Nanobody substitutions against Excinuclease ABC subunit C

The target was bacterial Excinuclease ABC subunit C, possibly a single domain of it: MAHFVYLLSNKYGKQYVGHTEDINARLIEHNEGSVKATKNLRPWEVEWFCGFRNKSIAIRFEKYLKSGSGRSFRDRHLI

The starting nanobody, numbered sequentially along its chain: QVQLQESGGGLVQAGGSLRLSCAVSGSTFLVVSVGWYRQAPGKQREFVASIIGIDMTRYRDSVKGRFTISRDNAKNTVYLQMNSLKPEDTAVYYCNAYRFAGSGSTELYAYWGQGTQVTVSS

Backbone model:
Amino acid sequence: MAHFVYLLSNKYGKQYVGHTEDINARLIEHNEGSVKATKNLRPWEVEWFCGFRNKSIAIRFEKYLKSGSGRSFRDRHLI
Amino acid sequence: QVQLQESGGGLVQAGGSLRLSCAVSGSTFLVVSVGWYRQAPGKQREFVASIIGIDMTRYRDSVKGRFTISRDNAKNTVYLQMNSLKPEDTAVYYCNAYRFAGSGSTELYAYWGQGTQVTVSS
């Protein structure tokens, strides 16, 4: 089973990083307002996602991307 | 903890092709991405291509359609197929990997190979 780390973007230039086992279902949750962090700036699009076979690695990569070093990395157009 | 060994560089005429290889060894379980950067004399090292996680690929805009990154998991080797080479592709090409420091850490470390020279003549 793949574990995905994903980045969402919207028309306001905002980004959100998360992880999930089902990208399509998770995007629907974001856009129907079921996620507090993202409900007020809908709609969202998936900018990219990447899969990992190990859930722990996916969660650790999500945390990295939310950190200062990871934010700089993703903001400079390379994940 | 991770060793990267590039091969496949050389001299080629404009319009030609090369395939670079990067053999990845050591403690690879925690590797998040493997990719390629390049550096021409007097310029900053620049991103070329990467594979992140299972199969997400990213490319510098100027190489899209000409370069293809791929991986052979059985050989622990990442390839960069470079087609339609131009003189501006001339550089030292470095294999790069990002890996978590250890169990539980969210700190990524960058690992680099020695580099392989690619020279494209007109």

Every structure and binding effect described here was computed rather than measured.

The first variant made the substitutions I52→G in the binder's CDR2 loop and F100→I and T106→D in CDR3. I52 had packed against target C50, F61 and I79, F100 against target R60 and F61, and T106 against target R60 and K63. Against the starting sequence, the variant likely lost heavily on binding. No reliable complex emerged, perhaps because shrinking two hydrophobic side chains left target F61 poorly covered.

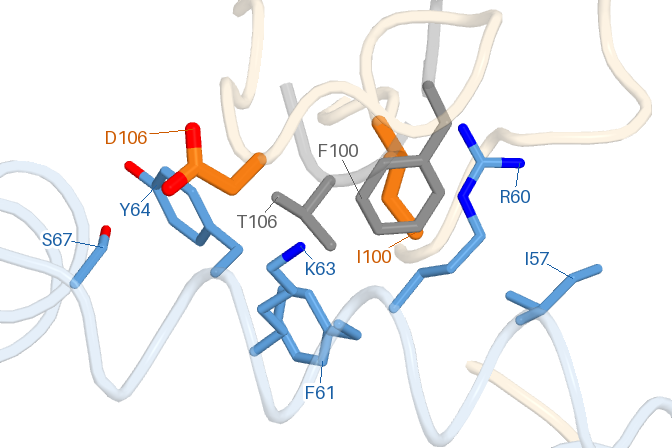
F100→I and T106→D near target R60, F61 and K63, with old side chains in gray, new ones in orange and target residues in blue. These views use one predicted model apiece and draw its polar contacts as dashes; the text follows the consensus of the predictions, so the two can differ.

Next came I52→Y, M56→L and F100→L. I52 and F100 had shared target F61, while M56 in CDR2 lay on target strand residues W48 and C50. With these adopted, the target was predicted to be held more tightly, and the variant became the parent sequence. Y52 reached target F73 and L78 instead, while both leucines kept their predecessors' partners. The new aromatic packing may have outweighed the loss of L108's contact with target F61 and of backbone hydrogen bonds from G102 and S105 to target R60, though no substitution was tested alone.

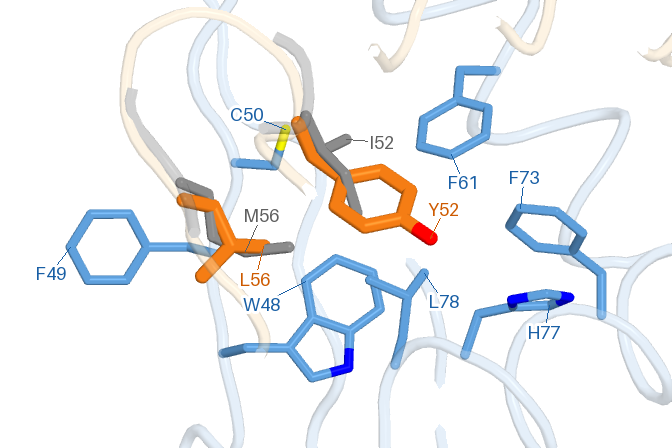
I52→Y and M56→L beside target W48, C50, F73 and L78.

F29→V in CDR1 was combined with Y98→N and L100→Y in CDR3. F29 had touched target N54 and I57, Y98 target F73 and H77, and L100 target R60 and F61. The prediction rated the effect on binding as strongly unfavorable. The binder could not be placed with confidence; lost ring packing at 98 or crowding at 100 were plausible causes.

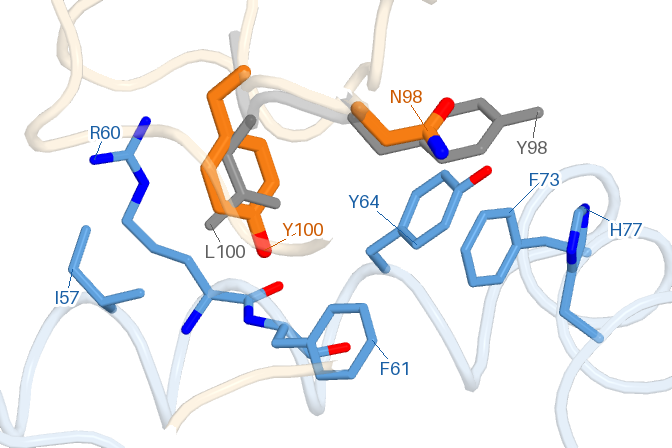
L100→Y and Y98→N near target R60, F61, F73 and H77.

Another variant carried L30→A, L100→P and L108→I. L30 in CDR1 had grazed target I57 and R60, L100 sat on target R60 and F61, and L108 in CDR3 on target Y64 and F73. The computed effect on binding was detrimental. A30 and P100 kept the same partners and T106 gained target S67, but I108 lost target F73 and Y98 lost target H77. Proline's rigidity or isoleucine's branching may have shifted the loop.

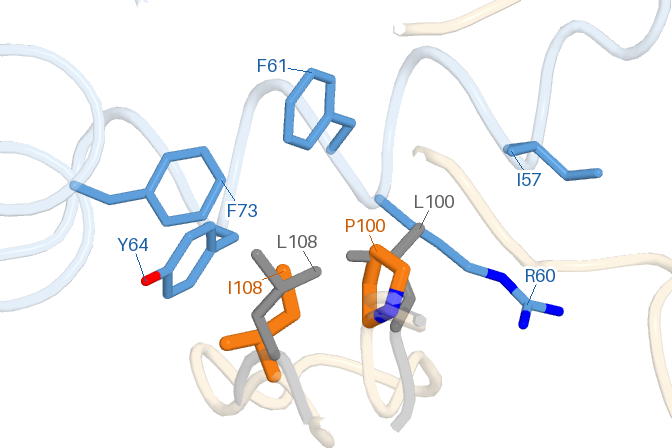
L100→P and L108→I against target R60, F61, Y64 and F73.

L100→W enlarged the residue on target R60 and F61, while E107→Y replaced a CDR3 residue that only brushed target Y64. Against the parent sequence, the pair likely lost badly on binding. No trustworthy pose was found. Tryptophan may have been too bulky for this helical surface, although Y107 could also have contributed.

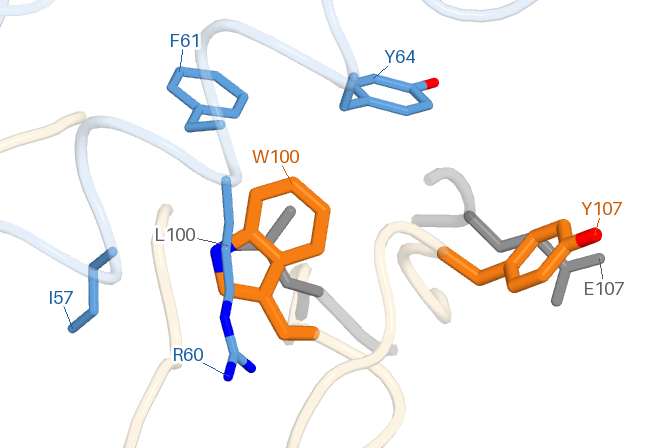
L100→W and E107→Y, laid onto the parent's pose, near target R60, F61 and Y64.

V32→W altered a CDR1 residue nestled against target F52 and F61, and E107→I again changed the position near target Y64. Had these been adopted, the predicted hold on the target would have been far weaker. The complex was again uncertain, possibly because a space that fitted valine could not take a double ring.

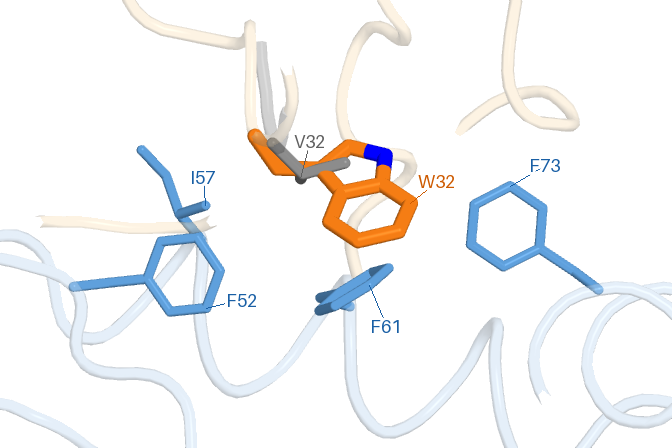
V32→W, laid onto the parent's pose, among target F52, I57, F61 and F73.

F29→S was paired with I54→L. F29 had rested on target N54 and I57; I54 in CDR2 had packed on target G51, F52 and R53, with a backbone-to-backbone hydrogen bond to G51. The prediction marked their effect on binding as favorable, and both entered the parent sequence. L54 preserved all those contacts, while S29 only skimmed target I57. The ring at 29 was apparently dispensable, but the contacts did not explain the gain.

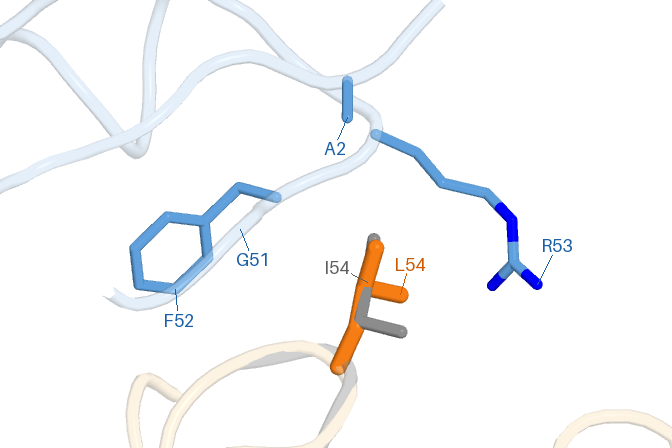
I54→L alongside target G51, F52 and R53.

S29→D and G53→V changed residues in faint contact, S29 with target I57 and G53 in CDR2 with target G51 and F52. The modelled effect on binding was severely detrimental. D29 stayed peripheral. V53 packed on target F52 and binder Y37 gained target H77, but L54 lost its hydrogen bond and Y52 moved from target F73 and L78 to W48 and C50. A side chain at 53 probably pushed CDR2 out of its fit against the strand.

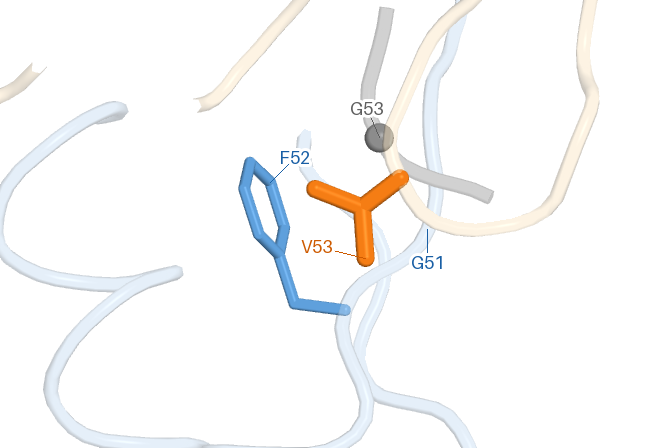
G53→V next to target G51 and F52.

L56→F and L100→F put rings where leucines had met target W48 and C50, and R60 and F61, respectively. Against the parent sequence, they likely lost on binding by a wide margin. Yet F56 kept its partners, F100 added target I57, and G102 and S105 regained their hydrogen bonds to target R60. The contacts offered no explanation, though the rings may have fitted less comfortably.

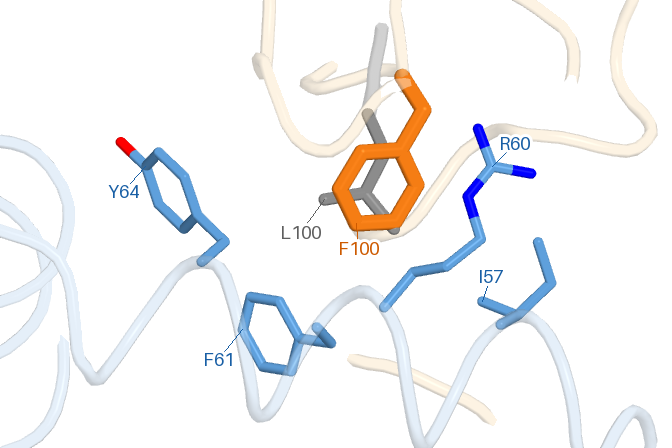
L100→F against target I57, R60, F61 and Y64.

L30→F and Y98→H followed. L30 had lightly touched target I57 and R60, and Y98 had packed on target F73 and H77. With this pair, the target was expected to be held about equally tightly, so the parent sequence stood. F30 packed more fully on the same partners and H98 kept only target F73, while Y52 picked up target H77, packing against it and hydrogen bonding to its backbone. Gains and losses may have cancelled.

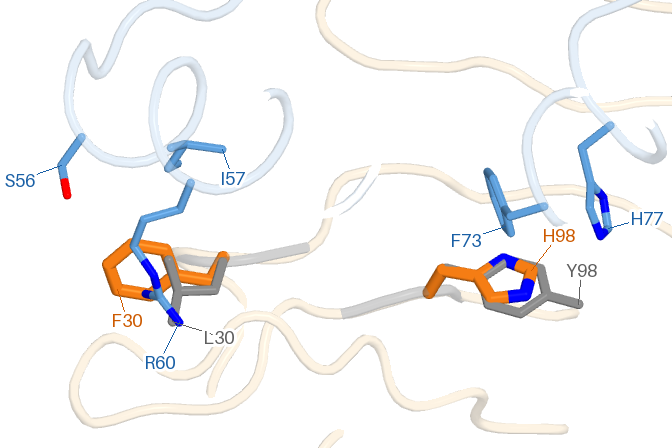
L30→F and Y98→H near target I57, R60, F73 and H77.

Y98→H, at the contact with target F73 and H77, was then tried with A110→S, at a CDR3 position with no consistent target contact. The computed effect on binding came out favorable, and both joined the parent sequence. H98 again retained only target F73, and S110 made no lasting contact. A smaller ring seemed sufficient at 98, but the source of the gain was unclear, since H98 had also appeared in a tie.

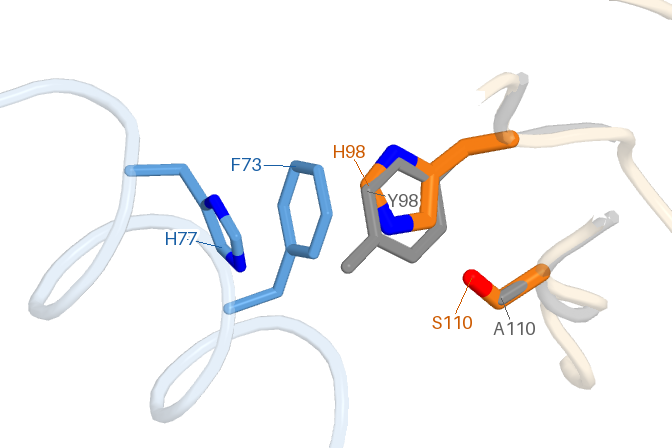
Y98→H and A110→S, shown with target F73 and H77.

L56→W enlarged the residue on target W48 and C50, and S103→Y a CDR3 residue that grazed target R60. The predicted effect on binding was strongly detrimental. W56 spread onto target F49 and L78 and Y103 packed on R60, but L100 lost the contact it had by then with target Y64. Together with the F56 variant, this suggested that rings suited position 56 poorly, though neither was tested alone.

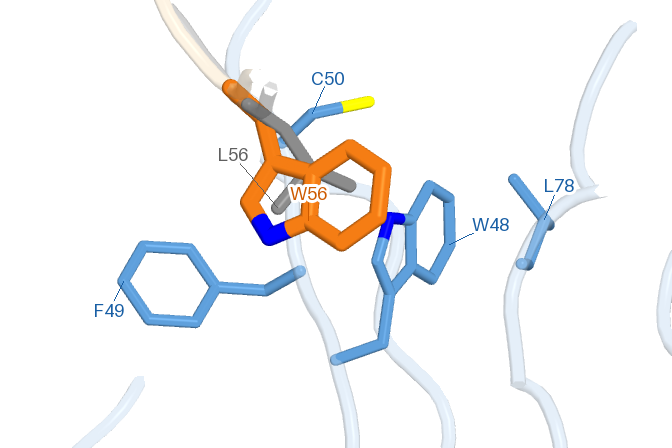
L56→W over target W48, F49, C50 and L78.

S29→M and G53→I revisited the slight contacts with target I57 and with target G51 and F52, respectively. Against the parent sequence, this variant likely lost heavily on binding. It gave no dependable pose. Like the valine variant, it suggested that position 53 lacked room for a branched side chain, although position 29 changed both times.

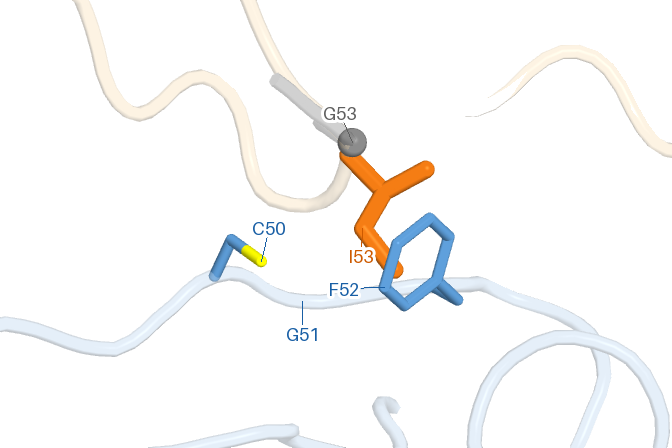
G53→I, laid onto the parent's pose, beside target C50, G51 and F52.

S29→L was combined with A101→K in CDR3. S29 had brushed target I57, and A101 target R60. On adopting them, the binder was predicted to hold the target more weakly. L29 remained marginal, K101 had no stable partner, and L100 lost target Y64, although Y52 gained packing and a hydrogen bond with target H77. Lysine's positive charge may have been unwelcome near target R60.

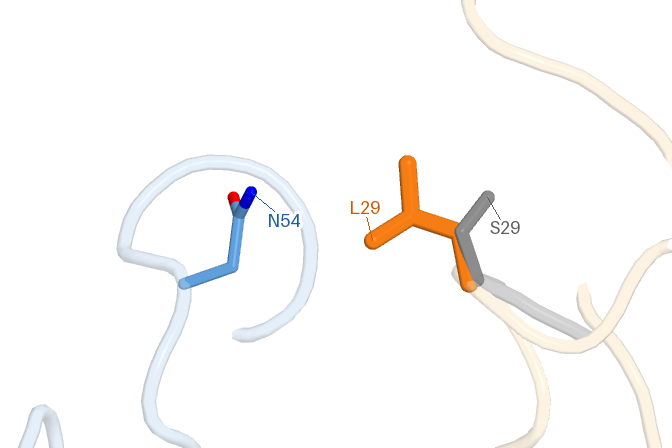
S29→L near target N54.

L30→D and L100→F changed residues that now packed on target I57 and on target R60, F61 and Y64, respectively. The prediction put their effect on binding down as unfavorable. Both kept those partners, and D30 formed a salt bridge with target R60. Y52 gained target H77, and hydrogen bonds linked binder R58 to the target I79 backbone and the G102 backbone to target R60. These gains left the result unexplained, though exposed polar contacts often add little because water competes for them.

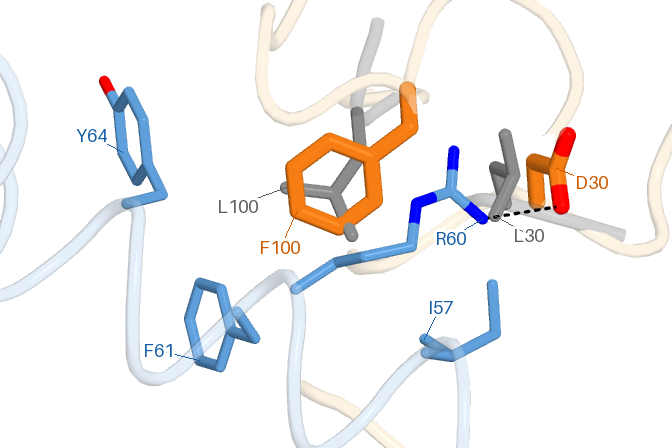
L100→F and L30→D near target I57, R60, F61 and Y64.

Y52→W, A101→K and T106→V came together. Y52 had packed on target F73 and L78, A101 had skimmed target R60, and T106 lay against target K63. The computed effect on binding was markedly detrimental. W52 added target F61 and H77, V106 added target R60 and Y64, and the K101 backbone hydrogen bonded to R60. L100 lost target Y64, as in the other K101 variant, hinting that the added contacts came at the cost of CDR3's fit.

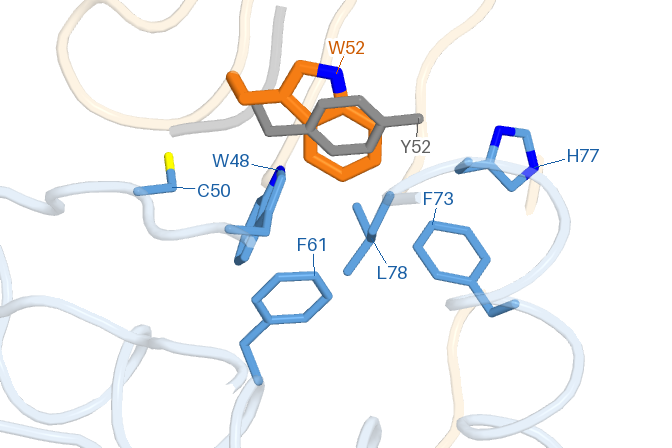
Y52→W among target F61, F73, H77 and L78.

The best design carried F29→S, I52→Y, I54→L, M56→L, Y98→H, F100→L and A110→S. It had a confidently modelled interface and was predicted to bind far better than the start: QVQLQESGGGLVQAGGSLRLSCAVSGSTSLVVSVGWYRQAPGKQREFVASIYGLDLTRYRDSVKGRFTISRDNAKNTVYLQMNSLKPEDTAVYYCNAHRLAGSGSTELYSYWGQGTQVTVSS

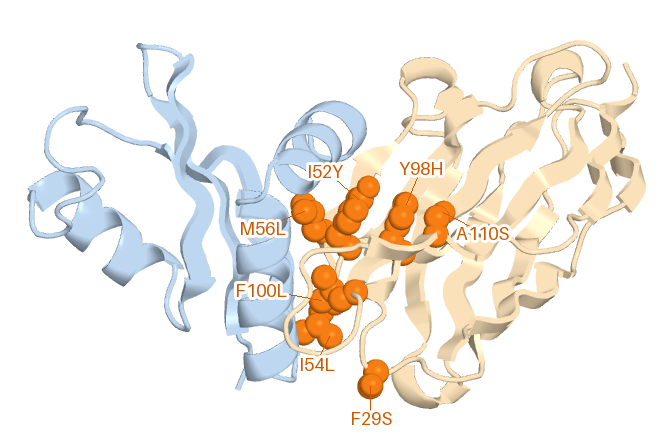
The final complex, with the target in pale blue, the binder in pale orange and side chains that differ from the start as orange spheres.

For this target, the predictions favored closely fitting, mostly hydrophobic side chains of moderate size. Along the target strand, they favored binder L56 on W48 and C50, and L54 with its backbone bonded to G51, next to a glycine at 53. Compact binder V32 met target F52, I57 and F61, with L30 also on I57. On the target helix, binder L100 covered R60, F61 and Y64, and T106 met K63. Target F73 gathered the rings of binder Y52 and H98 along with L108, which also touched target Y64.

The predictions went against variants with branched residues at 53, rings at 56, tryptophan at 32 or 52, lysine at 101, or replacements for L100, though each of these came with other substitutions. Extra contacts, even a salt bridge to target R60, were no guarantee of better predicted binding.